Side-chain recognition between a minibinder and a Pseudomonas N-acetyltransferase

The starting design was a helical minibinder of 93 residues, set against an N-acetyltransferase from the Pseudomonas aeruginosa group, or possibly one domain of it. All structures and binding outcomes described here were computed, and none was measured.

Target sequence: MELLRGQPELLRDGIDPLQIRFEPITDEAIEASQLWGKDAELYRWEDVPSWKDKDRKGFDLSLWYGFQLCGLCYATPRKSSICIKLILLEGNPDDSHPLKGEVASLALLAIDYYARMIKCTEIEVQDPEPLVVPWYQELGFAYVEDGRLVIQVNG

Starting design: QSEEEERYREFLELLSLMKREFRKLFKEYLRAVRGGDTEGAKVLLVQLQVYMAIFRQIQKNYEDDTDDEGGEAIRFFQAYLYIPLYIIKKYQQ

Modelled complex:
């Protein structure tokens, strides 16, 4: 259970943990994401500052390996529950980036720590794409009775 | 008013939790290194770096609301974290 919660399943040989950087979504991250290509239009990462103005507890994260942007995510706590919602998660579409296959688990590790600090007890994936649901379930997410895809946050 | 006191108490609770969690992770990291568990040490190092990112987020959220005692606690906590992280970085070279 604890080995699966937010920990990378496997850090391959050759991954230098000191090159992994967890940063806010800055202008640098937004510019780097726009270089990811034409499909970046599906996620409006340039709107993150506007989202943060409306939600100070929102968690914006850019994931880097050295100077290469590998992933982006945004999560925010629900107002009426002790639940944090993962709103958006996007990995670098270039299959050669050093953290390929690790972006979601590294992002969820950071969200898990943040959720514990703000006393959330659940992480929910908002409107998951059906094709990626099995990937979340492998990480430990499960559908609960109300239909949400959720993982419990433990101390 | 009471909102400021509530946020300050929340901040102090977060600092206490962060100190406890960091010490736990750092002790586990040292055990992994001493025991030759290279893969475990790599995972724990990532967790320590995540923890520092969370600390920076919390610091940013509460920076404007701290008084002199709160400001001293933040500076002390920052110094407390940087020495172990520097040692970790040196051992990974």
């Amino acid at each position: 259970m604890e080995l699966l919660r937010g920990q990378p399943e496997l850090l391959r040989d050759g991954i230098d943990p000191l090159q992994i950087r967890f940063e806010p979504i800055t202008d640098e991250a937004i510019e780097a994401s726009q270089l990811w290509g034409k499909d970046a239009e599906l996620y409006r990462w340039e709107d993150v500052p506007s989202w943060k103005d409306k939600d100070r507890k929102g968690f914006d994260l850019s994931l880097w390996y050295g100077f290469q942007l590998c992933g982006l995510c945004y999560a925010t706590p629900r107002k009426s529950s002790i639940c944090i919602k993962l709103i958006l998660l996007e990995g670098n579409p270039d299959d050669s980036h050093p953290l390929k296959g690790e972006v979601a688990s590294l992002a969820l590790l950071a969200i898990d720590y943040y959720a514990r600090m703000i006393k959330c007890t659940e992480i929910e994936v908002q409107d998951p794409e059906p094709l990626v649901v099995p990937w979340y379930q492998e990480l430990g997410f499960a559908y609960v009775e109300d239909g949400r895809l959720v993982i419990q946050v433990n101390g | 008013q009471s909102e400021e006191e509530e946020r300050y108490r929340e901040f102090l609770e977060l600092l206490s939790l962060m100190k406890r969690e960091f010490r736990k992770l750092f002790k586990e990291y040292l055990r992994a290194v001493r025991g030759g568990d290279t893969e475990g040490a790599k995972v724990l190092l990532v967790q320590l770096q995540v923890y520092m990112a969370i600390f920076r987020q919390i610091q940013k959220n509460y920076e404007d609301d701290t008084d002199d005692e709160g400001g001293e606690a933040i500076r002390f906590f920052q110094a407390y974290l940087y020495i172990p992280l520097y040692i970790i970085k040196k051992y990974q070279q």

The binder's second helix lay along a largely hydrophobic surface, with Val46, Val50, Ala53 and Ile54 covering target Pro17, Phe22, Phe59, Leu109, Ala110, Tyr113 and Tyr114. Its first helix leaned on target Met117. Each design below was made from, and compared with, the best one so far, called the baseline. All swaps were in the binder.

1. Gln47Lys and Ala53Tyr replaced a glutamine hydrogen-bonded to target Tyr113 and an alanine resting on target Phe22. The pair was predicted to improve binding and entered the baseline. Lys47 lay against target Leu109 and Tyr113 and hydrogen-bonded to Gln7. Tyr53 spread across target Phe22, Glu23, Pro24, Phe59 and Leu61 and bonded to the Asp60 backbone. The ring plausibly filled space that alanine left empty, although neither swap was tested alone.

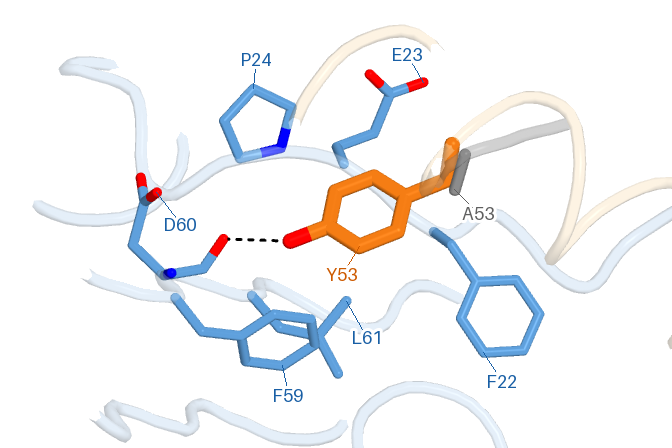
Ala53Tyr, with the old side chain in gray, the new one in orange, and target Phe22, Glu23, Pro24, Phe59, Asp60 and Leu61 in blue. Throughout, dashed lines are the polar contacts of just the one model drawn; the description keeps to bonds found in a majority of the models.

2. Glu39Thr was combined with Asn61Tyr. Glu39 had grazed target Leu11, while Asn61 had made a hydrogen bond to target Tyr114 and a backbone hydrogen bond with target Arg56. This design was expected to be a weaker binder. Thr39 only brushed target Pro8 and Leu11, and Tyr61 lay against target Lys57. The ring may have been too bulky there, but this design could not apportion the loss.

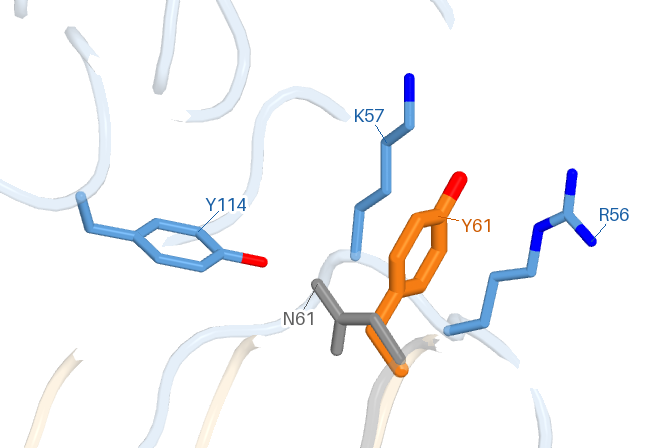
Asn61Tyr beside target Arg56, Lys57 and Tyr114.

3. Val46Leu and Arg56His altered a valine seated on target Pro17 and Phe22 and an arginine salt-bridged to target Glu23. They were predicted to impair binding severely. Leu46 reached target Ile20, Phe22, Leu106 and Leu109, His56 found no lasting partner, and binder Leu45 and Gln49 lost hold of target Pro17. The missing salt bridge, a helix displaced by the longer leucine, or both could have been responsible.

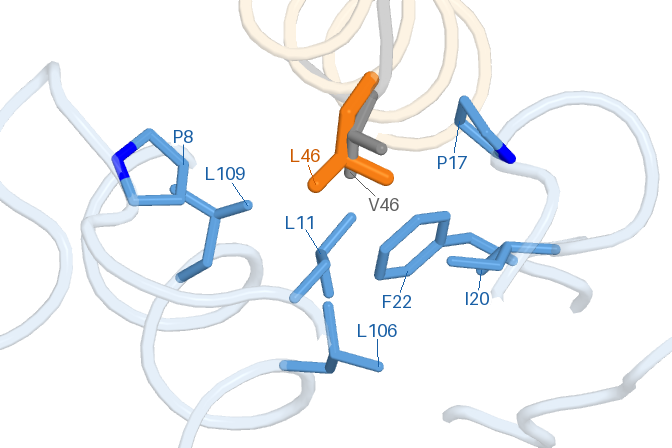
Val46Leu among target Pro17, Ile20, Phe22, Leu106 and Leu109.

4. Glu39Met and Tyr53Trp changed the glutamate near target Leu11 and the tyrosine in the site lined by target Phe22, Pro24 and Phe59. The combination was predicted to be strongly deleterious. The binder could not be placed reliably, so no new contacts could be assigned. Tryptophan may have been too broad for the site, though a contribution from the methionine could not be excluded.

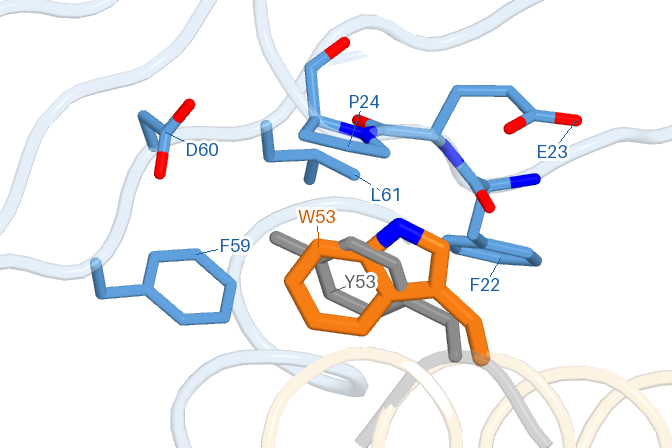
Tyr53Trp with target Phe22, Pro24, Phe59 and Asp60.

5. Leu25Ala and Ile58Ala shortened two aliphatic side chains. Leu25 had scarcely reached target Tyr113, whereas Ile58 had pressed against target Tyr114 and Met117. A much weaker binder was expected, and its position on the target was uncertain. Trimming Ile58 probably removed useful hydrophobic cover, while trimming Leu25 may have loosened the binder's own fold.

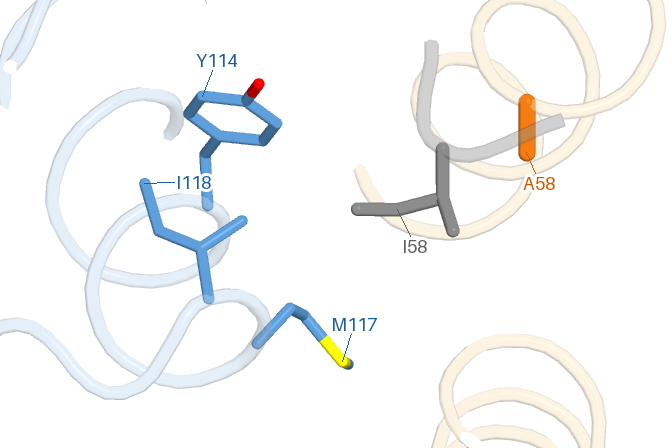
Ile58Ala facing target Tyr114, Met117 and Ile118.

6. Asn61Tyr was next made alone, replacing the asparagine bonded to target Arg56 and Tyr114. It was predicted to impair binding. Tyr61 kept the backbone bond with target Arg56, lay along Arg56 and Lys57, and exchanged the hydrogen bond to Tyr114 for one to Lys57. Binder Lys47 meanwhile left target Tyr113. Despite its new contacts, a large residue here may have disturbed the seating of the helix.

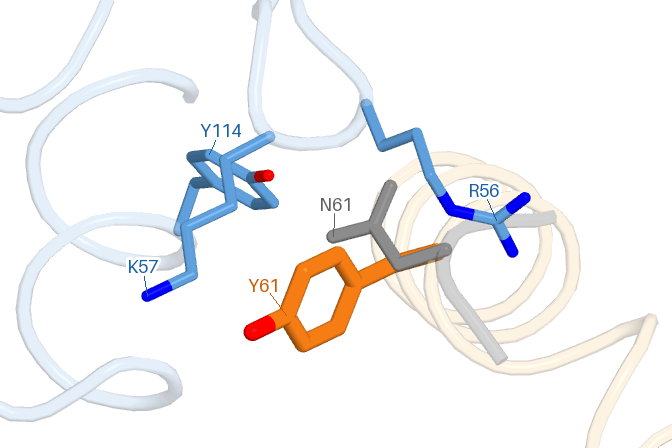
Asn61Tyr shown with target Arg56, Lys57 and Tyr114.

7. Lys47Trp and Tyr51Trp replaced two residues lying on target Tyr113, the lysine also touching target Leu109 and Gln7. The swaps were predicted to be highly deleterious. Both tryptophans still met target Tyr113, but the bond to Gln7 vanished, and binder Gln57 and Ile58 came away from target Tyr114. Two large rings a turn apart may have propped up the helix, at a cost that new salt bridges to target Arg56 and Lys57 did not repay.

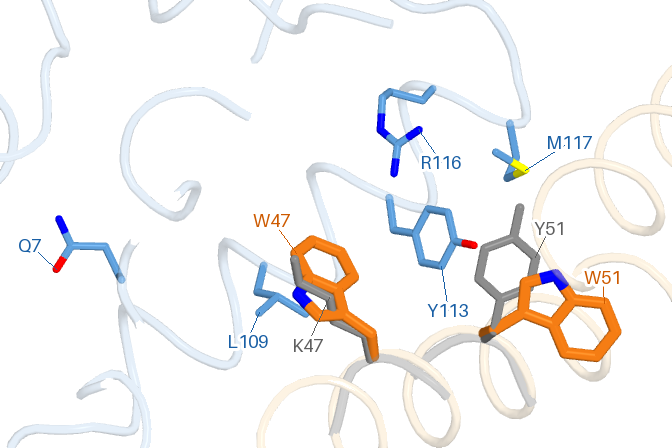
Lys47Trp and Tyr51Trp near target Gln7, Leu109, Tyr113 and Met117.

8. Met18Arg changed a first-helix methionine that rested on target Met117. The result was expected to be a weaker binder. Arg18 kept that contact but sat close to target Arg116, which lost its salt bridge with binder Glu21. Repulsion between the two arginines was the likely cause.

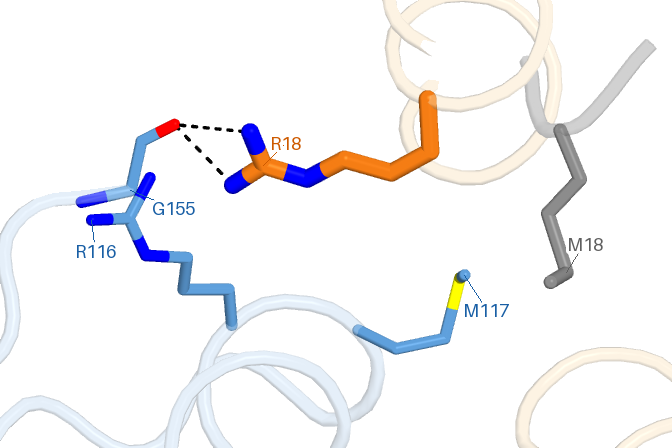
Met18Arg next to target Arg116 and Met117.

9. Val46Gln was paired with Gln49Arg. The valine had covered target Pro17 and Phe22, and the glutamine had hydrogen-bonded to the backbone of that proline. Binding was predicted to be greatly impaired, and no dependable arrangement of the complex emerged. Burying a polar amide on a hydrophobic patch is generally costly, and arginine may have been too long to keep the backbone bond, but the two effects were not separated.

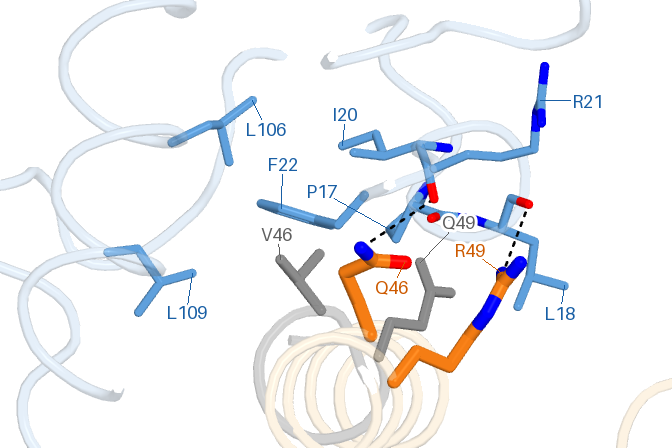
Val46Gln and Gln49Arg with target Pro17, Ile20, Arg21 and Phe22.

10. Asn61Glu put an acid in place of the asparagine that bonded to target Arg56 and Tyr114. It was predicted to be deleterious. Glu61 lost both bonds and touched target Lys57 without forming a salt bridge, and binder Glu21 parted from target Arg116. As with tyrosine, a larger side chain seemed to fit poorly, even with a charge complementary to the loop.

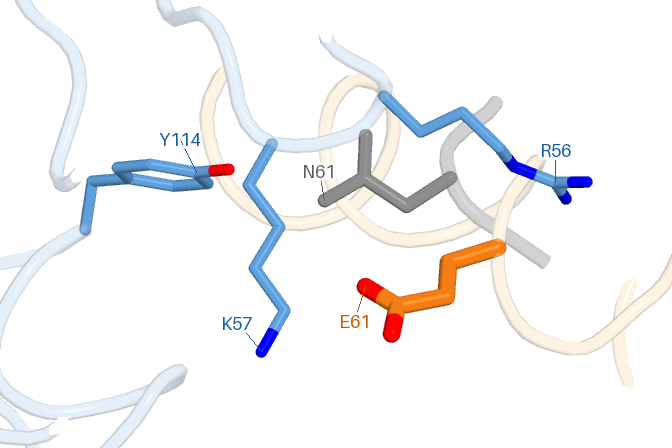
Asn61Glu alongside target Arg56, Lys57 and Tyr114.

11. Met18Tyr introduced a ring where methionine had met target Met117. The swap was predicted to be neutral and was not kept. Tyr18 only skimmed target Met117, while binder Gln49 gained contact with target Phe22 and binder Gln57 bonded to target Lys52. Either those gains offset a loss, or close packing at this position mattered little.

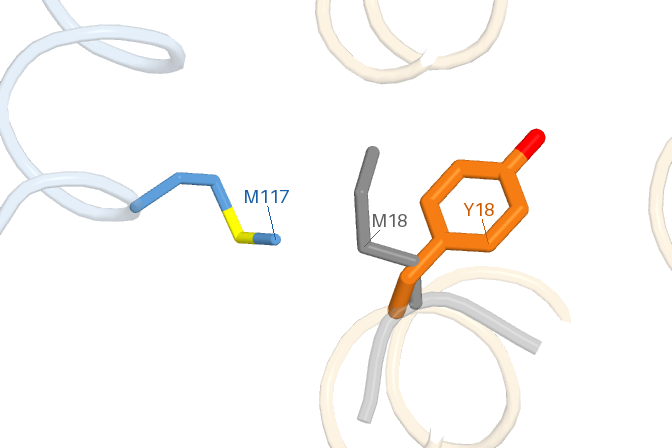
Met18Tyr opposite target Met117.

12. Ile54Val removed one carbon from a side chain lying against target Tyr113 and Tyr114. It was predicted to be beneficial and joined the baseline. Val54 retained both tyrosines and added target Ala110, while binder Leu14 and Gln49 settled onto target Met117 and Phe22, respectively. The smaller branched residue probably let the helix sit more snugly.

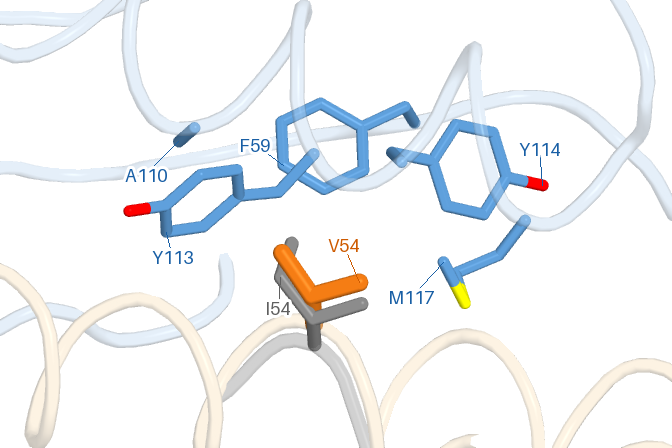
Ile54Val amid target Phe59, Ala110, Tyr113 and Tyr114.

13. Asn61Ala cut back the asparagine, which in this baseline hydrogen-bonded to target Tyr114. The design was expected to be a stronger binder and became the baseline. Ala61 made a backbone bond with target Arg56, and both it and binder Tyr62 lay against target Lys57. Since tyrosine, glutamate and alanine all gave up the bond to target Tyr114, size offered the better explanation: a methyl group apparently left room for the target loop.

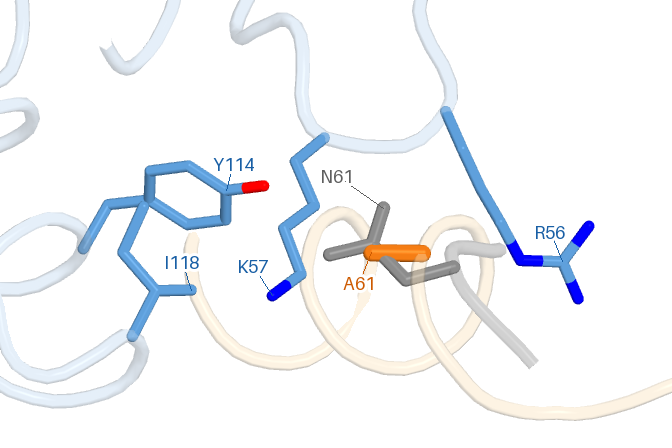
Ala61 from the Asn61Ala swap, with target Arg56, Lys57, Tyr114 and Ile118.

14. Glu39Lys reversed a charge that now lay near target Asp13, and Tyr51Phe removed the hydroxyl from a ring touching target Tyr113. Together they were predicted to impair binding. Lys39 made only glancing contact with target Pro8, Glu9 and Leu11, and Phe51 had no persistent partner. Losing the aromatic contact may have outweighed any relief of charge repulsion.

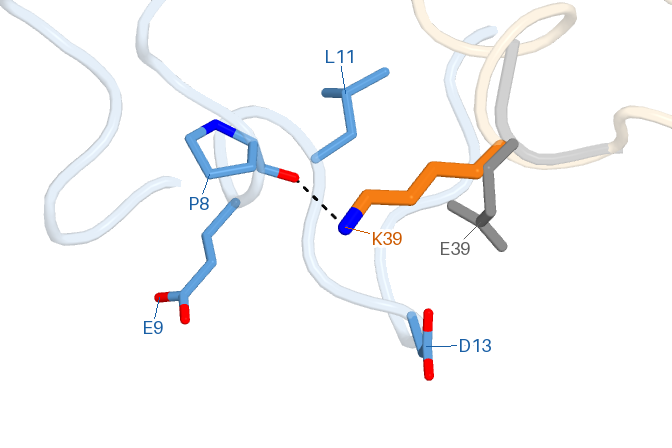
Glu39Lys near target Pro8, Glu9, Leu11 and Asp13.

15. Leu45Ile accompanied Gln49Glu. Leu45 had covered target Pro17 and Leu18, and Gln49 had touched target Phe22 and bonded to the Pro17 backbone. The pair was predicted to be deleterious. Ile45 kept only the proline, and Glu49 only the phenylalanine. A carboxylate cannot donate a hydrogen bond to a backbone carbonyl, which plausibly contributed, as might the altered branching of isoleucine.

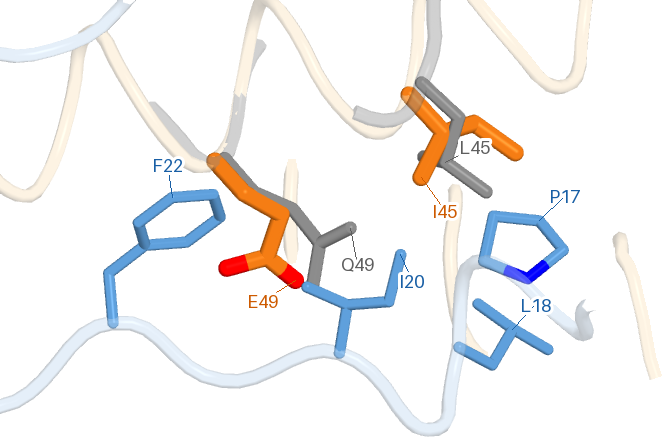
Gln49Glu and Leu45Ile against target Pro17, Leu18, Ile20 and Phe22.

16. Met18Leu and Tyr62Met replaced the methionine on target Met117 and a tyrosine that lay on target Lys57 and Ile118, hydrogen-bonding to the lysine. This was expected to be a far weaker binder. The new leucine still met target Met117, but Met62 made no stable contact, and binder Ala61 and Glu21 lost their bonds to target Arg56 and Arg116, respectively. The contacts suggested that removing the tyrosine was costly, although that swap was not isolated.

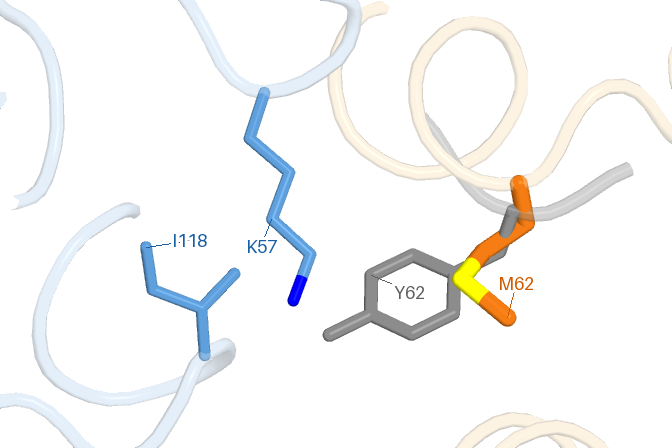
Tyr62Met by target Lys57 and Ile118.

17. Glu28Arg reversed the charge of a first-helix residue that had no regular contact with the target. It was predicted to impair binding. Arg28 likewise had no partner, and binder Tyr62 lost its packing against target Lys57. The contacts offered no direct explanation for this distant effect.

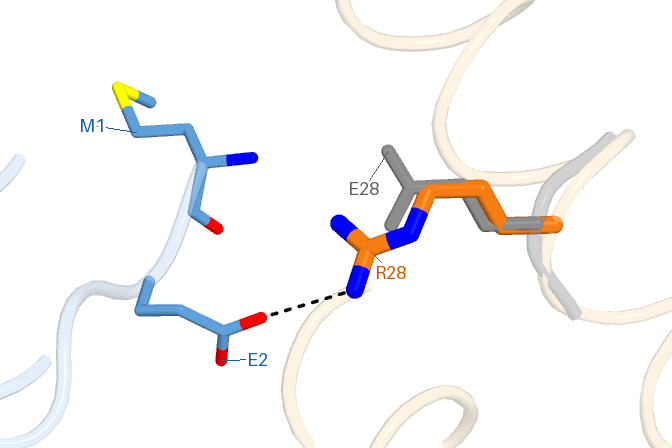
Glu28Arg with target Met1 and Glu2.

The best design overall was design 13, carrying Gln47Lys, Ala53Tyr, Ile54Val and Asn61Ala. It was expected to be a much stronger binder than the starting design, and its interface was modelled with confidence.

Final design: QSEEEERYREFLELLSLMKREFRKLFKEYLRAVRGGDTEGAKVLLVKLQVYMYVFRQIQKAYEDDTDDEGGEAIRFFQAYLYIPLYIIKKYQQ

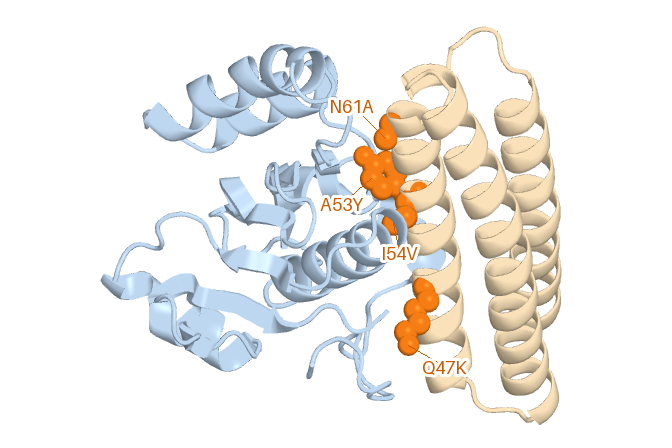
The whole final complex, with the target in pale blue, the binder in pale orange and the side chains that differ from the start as orange spheres.

The predictions favored an interface carried by the second helix, with side-chain size matched to each site. Compact valines at binder positions 46, 50 and 54 covered the hydrophobic surface from target Pro17 and Phe22 to Tyr113 and Tyr114, flanked by binder Leu45 and Ile58. Tyrosine suited position 53, where it reached target Phe59 and bonded to the Asp60 backbone, and alanine was the best residue tried at 61. Paired swaps suggested, less directly, keeping a hydrogen-bond donor at binder position 49 and tyrosines at 51 and 62. On the first helix, an uncharged residue at 18 was preferred beside target Arg116 and Met117.

The predictions disfavored larger residues at binder position 61 and arginine at 18 or 28. The largest predicted losses came from paired swaps, which included leucine or glutamine at 46, tryptophan at 47, 51 or 53, alanine at 58 and methionine at 62.